# Shaping a small binder for a bacterial cupin

The target is a bacterial protein containing a cupin 2 conserved barrel domain. Its binding site combines a largely hydrophobic patch of strands with the surrounding loops. The binder has 88 residues in three helices, with helix 3 making most of the contacts.

Target sequence: MAIKKYQKHIITEFKPGLELPEFRGKPGVPNDRANFMMWLGDGVLKGSPYTEAVWLWPGAANPKGGFPQHAHEHNEIIGFFGTDTKNVYDLGGEIEFWLEDEKYMLRKSCLLFIPGGMKHCPIVFRRIDRPIFHFLMEMGGAYTEKNK

Starting binder sequence: GGGSSEDDEENEKKFDKLAKQLKKLMLKAIKLMDKNLKKDPKLKKEAKKILKEFRKLLKERRKLSPDDQFDFDFMYTSMVFRFESAAN

In silico complex, binder last:
């Protein structure tokens, strides 16, 4: 009936507008590997930092490694959260994550803060026994415009 | 060819070649994203060229098996998504 005044600020679906990569275009389709569930960024709401939310299913485990090591100027927060409600810190899997030249084996639900300039990745999903909720956020949306 | 081990080796070589090409392009895109793409027409033009190269690689990866396409997309293409968002 009445349209809520601020509803556009509440994202509850995958937003279109980007044509790559193909797996992002089928929210809700059954998948035993990963669901790129939703994203938010400047292209969805002007000024928003970029963020994405992903479900990692057991089929996403892959010893070949993944996203290549890199660094960027914006700060980044990365989260990995297990889903065992009776053991709230257990990740339910094992994620290999590189910070600079050091390897970290993540077995607990965690947040990572990656300051600008720090090399990070590769990331390797060694084992996923239960669904893992994953998100990231790049910090730097409209901040640069404020400091002009 | 068919389901021989020679076909599996050829498919792995195709995957590795595409992944190497995409990795190089992703690193270029990352460096460009550290700049203010939306306010500089030169940078927007460069970003469009990089996006065109990404599209070409994504078309080629469609020749991989469905499982290899998923692995390729999952491992390497999330930065393409971020880059496109920053460029538009």
């Amino acid at each position: 009936m009445a349209i809520k005044k601020y509803q556009k600020h509440i994202i509850t679906e995958f937003k279109p507008g980007l044509e790559l990569p193909e797996f992002r275009g089928k929210p809700g389709v059954p998948n035993d590997r990963a669901n790129f569930m939703m994203w938010l960024g400047d292209g969805v709401l002007k000024g928003s930092p970029y963020t994405e939310a992903v479900w990692l299913w057991p089929g996403a485990a892959n010893p070949k490694g993944g996203f290549p090591q890199h660094a960027h100027e914006h700060n980044e927060i990365i989260g990995f959260f297990g889903t065992d409600t009776k053991n709230v810190y257990d990740l339910g899997g094992e994620i290999e994550f590189w910070l600079e030249d050091e390897k970290y084996m993540l077995r607990k639900s965690c947040l990572l803060f990656i300051p600008g300039g720090m090399k990070h990745c590769p990331i390797v999903f060694r084992r996923i026994d239960r669904p893992i909720f994953h998100f990231l956020m790049e910090m730097g949306g409209a901040y640069t415009e404020k400091n002009k | 060819g068919g389901g021989s081990s020679e076909d599996d080796e050829e498919n792995e070589k195709k995957f590795d070649k595409l992944a190497k090409q995409l990795k190089k392009l992703m690193l270029k895109a990352i460096k460009l994203m550290d700049k203010n793409l939306k306010k500089d027409p030169k940078l927007k033009k460069e970003a469009k060229k990089i996006l065109k190269e990404f599209r070409k690689l994504l078309k080629e990866r469609r020749k991989l098996s469905p499982d290899d396409q998923f692995d390729f997309d999952f491992m390497y293409t999330s930065m393409v998504f971020r880059f496109e968002s920053a460029a538009n």

All structures and binding effects described here come from computer prediction, not laboratory measurement. Mutations always refer to the binder, and each trial modifies the current lead, the best design so far.

## Trial 1

Would the D67->Y + F81->E variant be predicted to bind less well than the current lead? Yes, far less well, with no reliable bound pose. Binder D67 only grazes target R33, but binder F81 nestles among target F14, L18, P21, F36, W39 and Y50. Burying a charge in that oily pocket is the likelier problem.

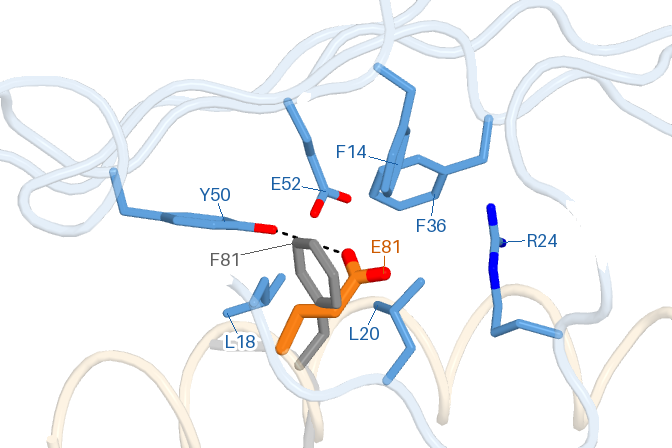
F81->E near target F14, F36 and Y50, with the old side chain gray, the new one orange and target residues blue. Here and below, any dashes link polar atoms that lie close in one sampled model; the text follows the consensus of the predictions, so the two can differ.

## Trial 2

Briefly: E12->S + F54->I + D73->S + M75->P and predicted binding? The set impairs it severely, leaving no credible pose. In the lead, binder D73 rests on target F23 and binder M75 on target G66; the other two make little or no contact. Proline may disrupt helix 3, the main binding helix.

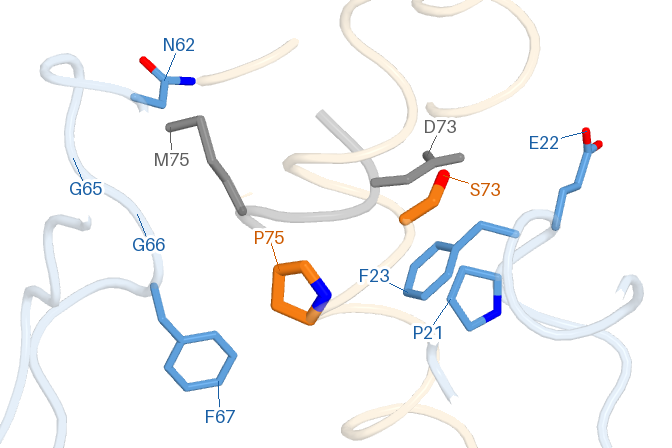
M75->P and D73->S, overlaid on the earlier pose, near target F23, G66 and F67.

## Trial 3

Is the L27->P + I30->V + S78->A + S85->N variant expected to bind less well than the current lead? Yes, weaker binding is predicted. Binder I30 and S85 originally meet target H70 and Y50, but the variant's placement is too uncertain to compare contacts. A proline within helix 1 is one plausible cause.

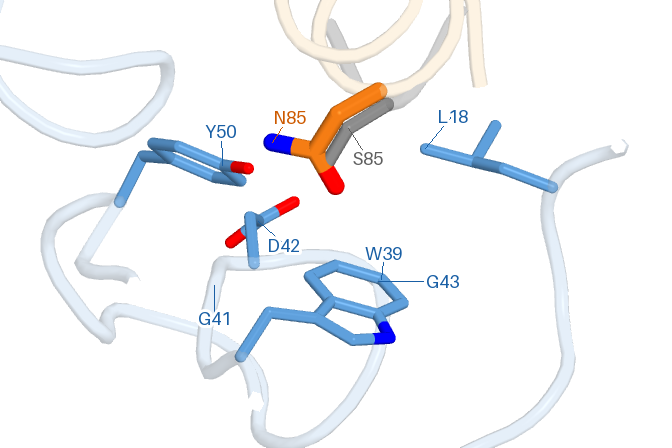
S85->N near target W39, D42 and Y50.

## Trial 4

Would D34->H + F81->Y + R82->W be expected to bind less well? Yes, and no dependable pose emerges. Binder D34 normally hydrogen-bonds to the backbone of target E73, while binder R82 forms salt bridges with target E76 and E138. Losing that positive charge could hurt, as could adding a hydroxyl to the hydrophobic pocket around binder position 81.

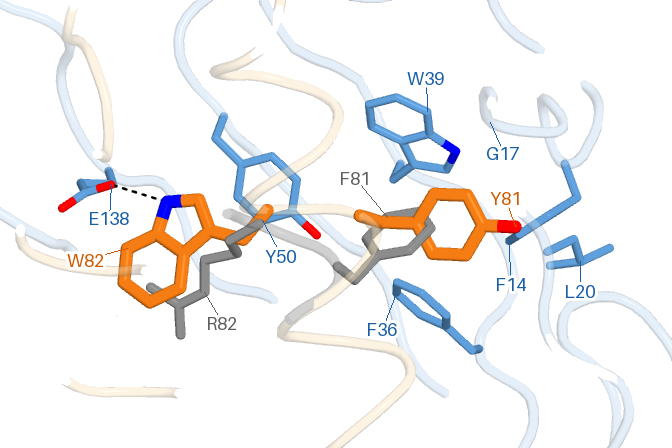
F81->Y and R82->W near target F36, Y50 and E138.

## Trial 5

Briefly: F54->M + D67->N + M79->R + N88->H and modelled binding? Together they impair it, and the pose is unresolved. Only binder M79 has a substantial contact in the lead, against target F67. Charged arginine may suit that aromatic neighbour less than methionine does.

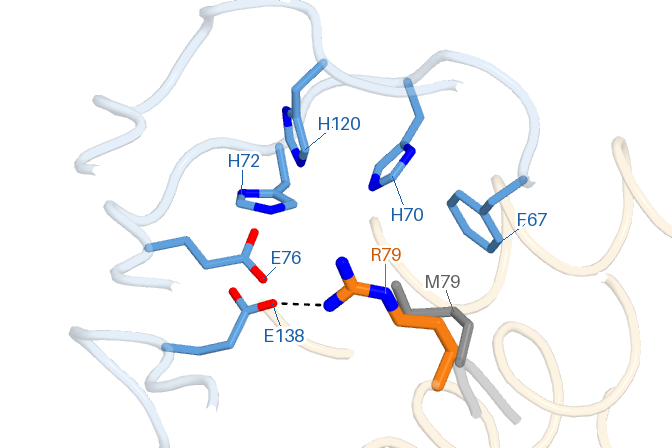
M79->R near target F67, H70 and E76.

## Trial 6

Is weaker binding expected from R61->K + F74->A + F81->V + R82->M? Yes, weaker binding is predicted, without a trustworthy pose. Binder F74 ordinarily covers target A34, L56, A60 and F125. Removing its ring, shrinking binder F81 and neutralizing binder R82 probably weakens several anchors at once.

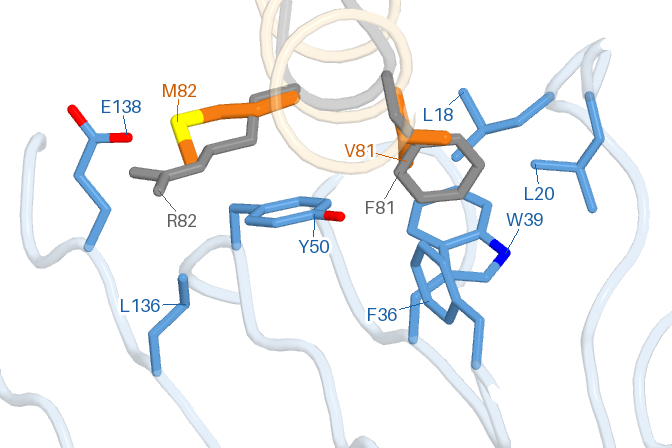
F81->V and R82->M near target F36, Y50 and E138.

## Trial 7

Would the I30->M + K39->R + L51->V + F70->Y variant be predicted to bind less well? Yes, less well. In the lead, binder I30 meets target H70 and binder F70 lies against target R33 and A34. The variant has no reliable pose, so contacts cannot explain why such mild changes hurt.

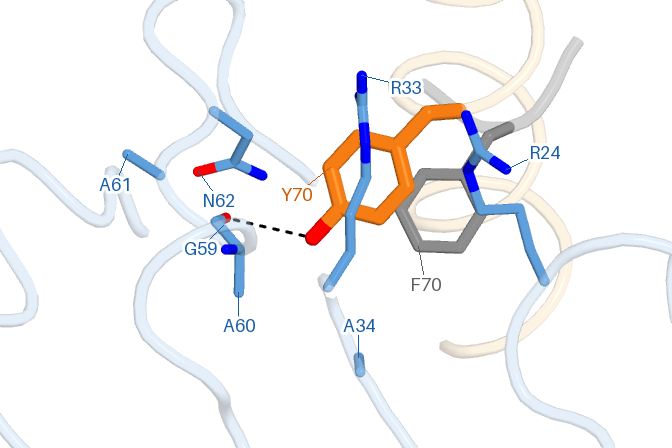
F70->Y near target R33, A34 and A60.

## Trial 8

Briefly: K39->A + R62->M + F70->H + N88->F and predicted binding? Little effect, so the starting design remains the lead. Binder M62 forfeits a salt bridge to target E22, and binder H70 keeps target R33 but loses target A34. Binder F88 picks up target L18 as binder F81 releases it. These contacts may be dispensable, or the changes may cancel.

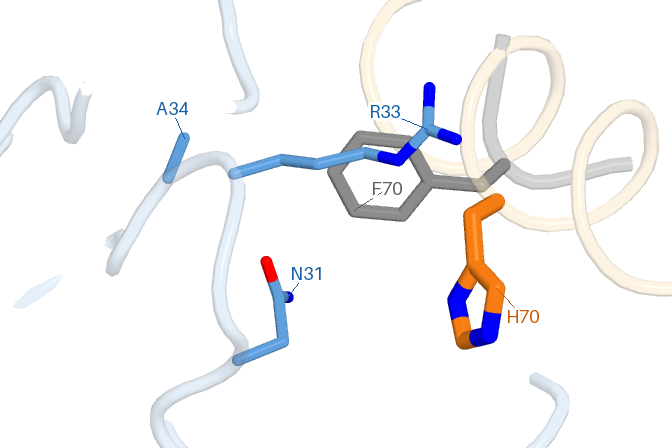
F70->H near target N31, R33 and A34.

## Trial 9

Is the D34->F + F70->N + M75->L + F81->W variant expected to bind less well? Yes, weaker binding is predicted, and the pose is uncertain. All four binder positions touch the target in the lead. Tryptophan may overfill the pocket lined by target F14, F36, W39 and Y50, though any of the changes could contribute.

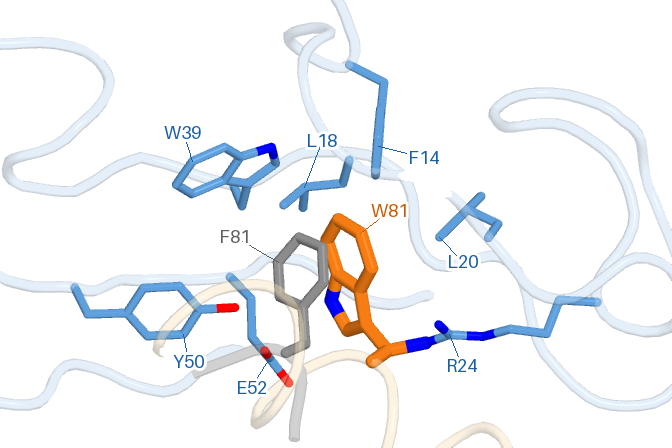
F81->W near target F14, W39 and Y50.

## Trial 10

Would the D71->N + F81->L variant be predicted to bind less well? No, it is predicted to bind better, and it becomes the current lead. Binder N71 trades a salt bridge with target R33 for hydrogen bonds to target N62 and the backbone of target G65. Binder L81 retains target F14, F36, W39 and Y50 while releasing target L18 and P21.

The pose shifts, bringing binder F70 onto target A60 and binder D73 onto target P21, while binder R62 loses target E22. Leucine may let helix 3 settle more comfortably, but neither mutation is tested alone.

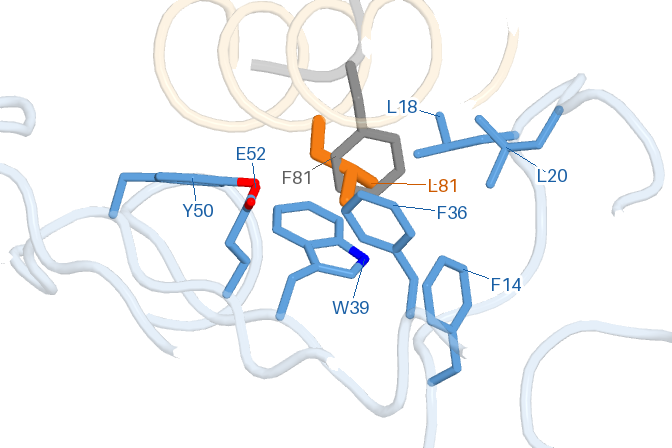
F81->L near target F14, F36, W39 and Y50.

## Trial 11

Briefly: N71->Q + F74->L + M75->K and computed binding? The trio impairs it. Binder Q71 touches target N62 but loses both hydrogen bonds. Binder L74 reaches only target F125, whereas phenylalanine spans target A34, F36, V54, L56 and F67. Binder K75 also loses target G66. This region seems to favor a broad ring and a short amide.

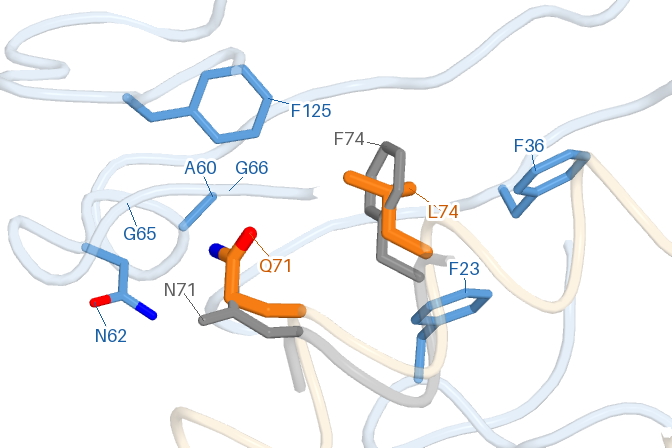
F74->L and N71->Q near target F36, N62 and F125.

## Trial 12

Is weaker binding predicted for T77->L + S78->M + S85->R? Yes, it is expected to weaken. Binder L77 adds contacts with target F23 and P27, but binder M78 drops the hydrogen bond to target E52. Binder R85 touches target W39 while abandoning backbone bonds to target D42 and G43. Extra bulk apparently cannot replace those polar links.

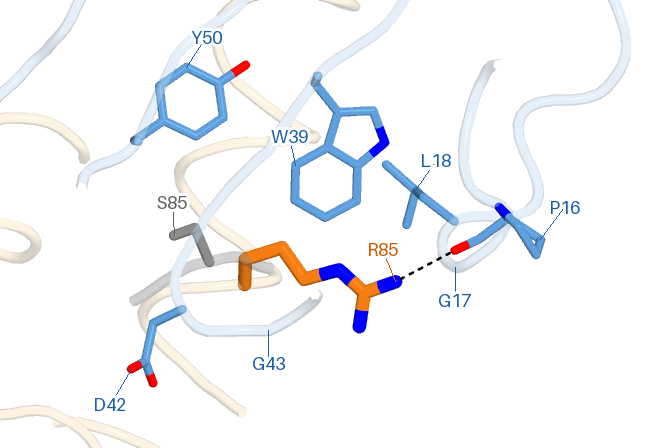
S85->R near target W39, D42 and G43.

## Trial 13

Would F15->Y + N36->P + R82->K be predicted to bind less well? No, better, and all three carry forward. Binder Y15 gains a contact with target K64, while binder P36 sits in a loop without lasting target contact. Binder K82 keeps target Y50, L136 and the E138 salt bridge, but loses the bridge to target E52. The gain might come from helix 1, where binder L27 and D34 now meet target P68 and H72.

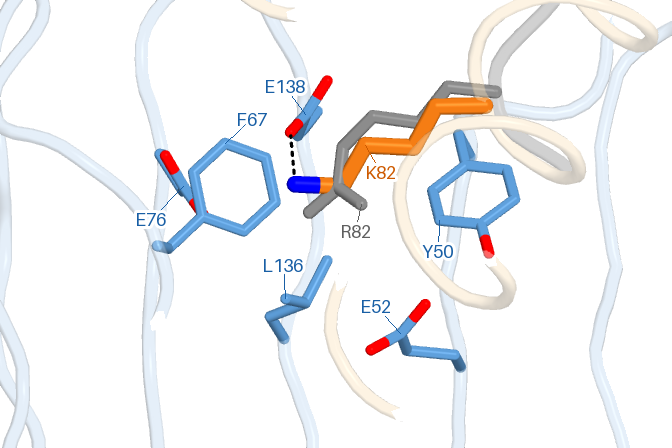
R82->K near target Y50, E52 and E138.

## Trial 14

Briefly: F54->M + F83->L + S85->N + A87->M and predicted binding? The set improves it, giving a new lead. Binder N85 hydrogen-bonds to the backbones of target D42 and G43 and lies against target W39, G41 and Y50. The other three make no lasting target contact, although binder D68 gains target K64. Asparagine's fit to this loop is a plausible explanation; its poor showing in trial 3 may reflect the accompanying proline or the earlier lead.

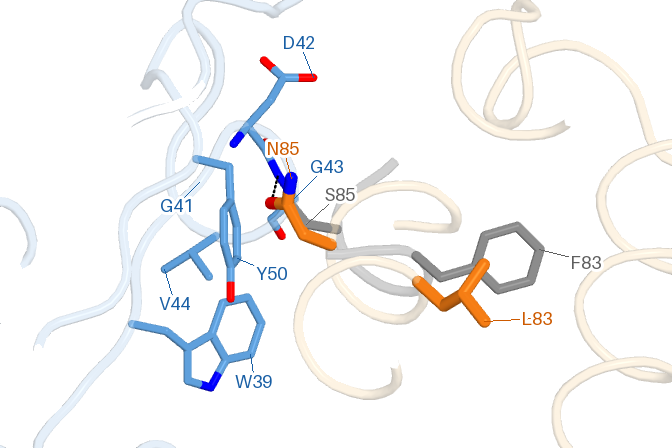
S85->N and F83->L near target W39, D42 and G43.

## Trial 15

Is the K39->R + R55->K + D73->Y + F74->Y variant expected to bind less well? No, comparable binding is predicted, and the lead stands. Binder Y73 extends its reach to target E22, P27 and F36, but binder Y74 loses target A34 and V54. Binder K55 swaps a salt bridge with target E19 for a bond to its backbone. Gains and losses may balance.

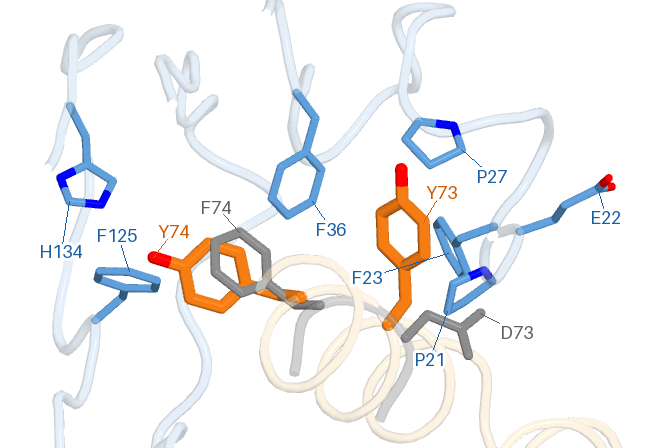
F74->Y and D73->Y near target F23, F36 and F125.

## Trial 16

Would the S78->M + L81->G variant be predicted to bind less well? Yes, far less well. Binder G81 has no side chain to fill the pocket of target F14, F36, W39 and Y50, and glycine may also loosen the helix. Binder M78 touches target E52 and F67 but, as in trial 12, loses serine's hydrogen bond.

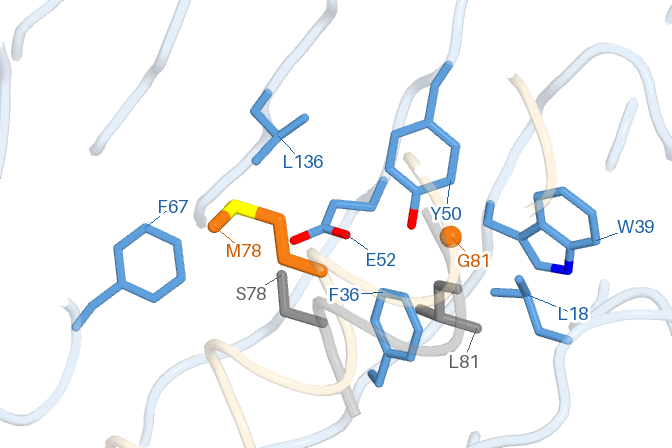
L81->G and S78->M near target F36, W39 and E52.

## Trial 17

Briefly: K38->W + L58->M + K82->R + N85->F and modelled binding? They impair it. Binder R82 adds salt bridges to target E52 and E76, and both new rings reach target K146. However, binder W38 gives up a salt bridge to target D42, binder F85 loses the bonds to target D42 and G43, and binder S78 loses target E52. Those losses seem to outweigh the additions.

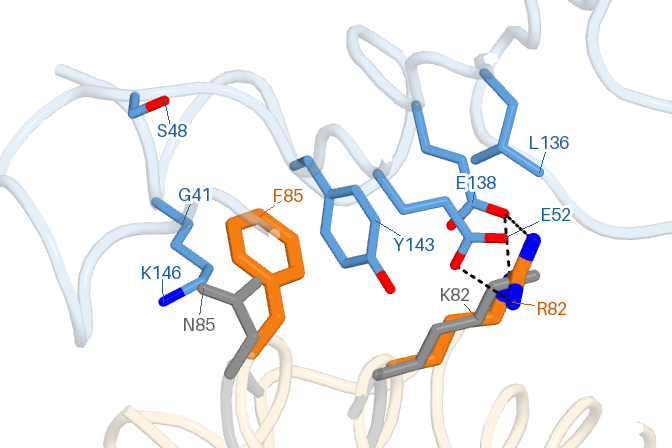
N85->F and K82->R near target E52, E138 and K146.

## Trial 18

Is weaker binding expected from Q69->N + M79->Y + V80->G + E84->K? Yes, weaker binding is predicted. Binder Y79 keeps target F67 and adds a hydrogen bond to target H70. Yet binder G80 loses target L20, and binder K84 leaves target L18 and W39 for target G17. Thinner packing along this edge, or another helical glycine, may be responsible.

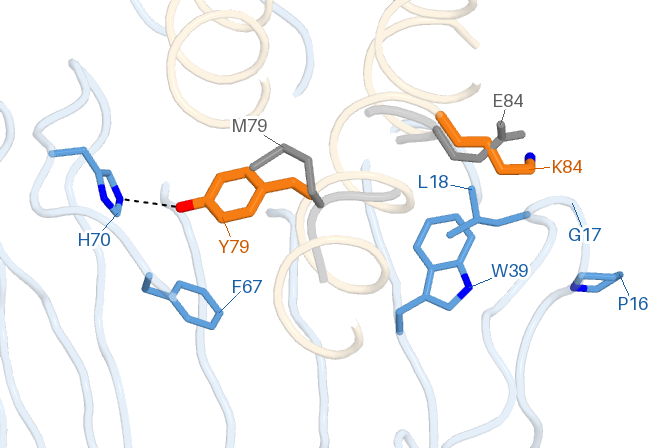
E84->K and M79->Y near target L18, W39, F67 and H70.

## Trial 19

Would the R55->A + N85->K variant be predicted to bind less well? Yes, by a wide margin. Binder A55 cannot form the salt bridge to target E19. Binder K85 retains only target Y50, losing the backbone bonds to target D42 and G43, and binder K38 also slips off target D42. Two polar anchors go together, so their shares are unknown.

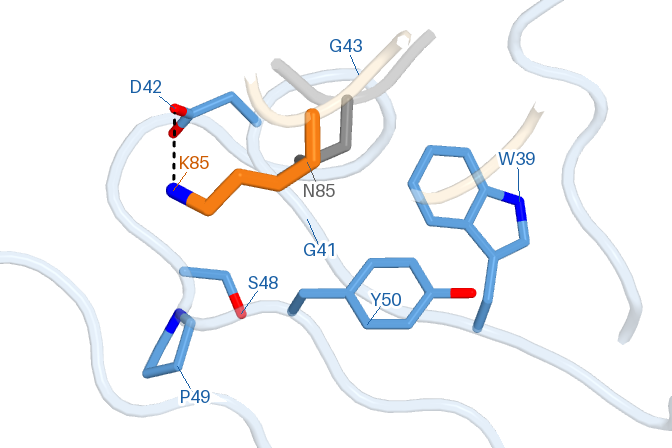
N85->K near target D42, G43 and Y50.

## The resulting design

The best design overall comes from trial 14 and carries F15->Y + N36->P + F54->M + D71->N + F81->L + R82->K + F83->L + S85->N + A87->M. It is predicted to bind far better than the start, with a confidently modelled interface.

Final binder sequence: GGGSSEDDEENEKKYDKLAKQLKKLMLKAIKLMDKPLKKDPKLKKEAKKILKEMRKLLKERRKLSPDDQFNFDFMYTSMVLKLENAMN

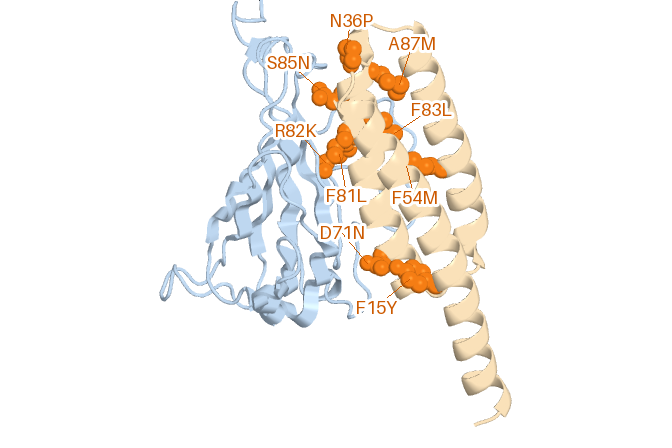
The final complex, with the target pale blue, the binder pale orange and side chains changed from the start as orange spheres.

## What does this target want from a binder?

The predictions favor an intact helix 3 with two hydrophobic anchors: an aromatic ring at binder position 74, against target F36, L56 and F125, and leucine at binder position 81, among target F14, F36, W39 and Y50.

Around these, they favor short polar side chains: binder N71 for the backbone of target G65, binder S78 for target E52, and binder N85 for the backbones of target D42 and G43. Positive charges at binder positions 38, 55 and 82 pair with target D42, E19 and E138. Binder M26, I30, M75 and M79 surround target F67.

Since mutations come in groups, the warnings are inferences. The predictions disfavor proline or glycine within helices, a smaller side chain at binder position 74, charge, added bulk or a cavity at 81, and large replacements at 78 or 85.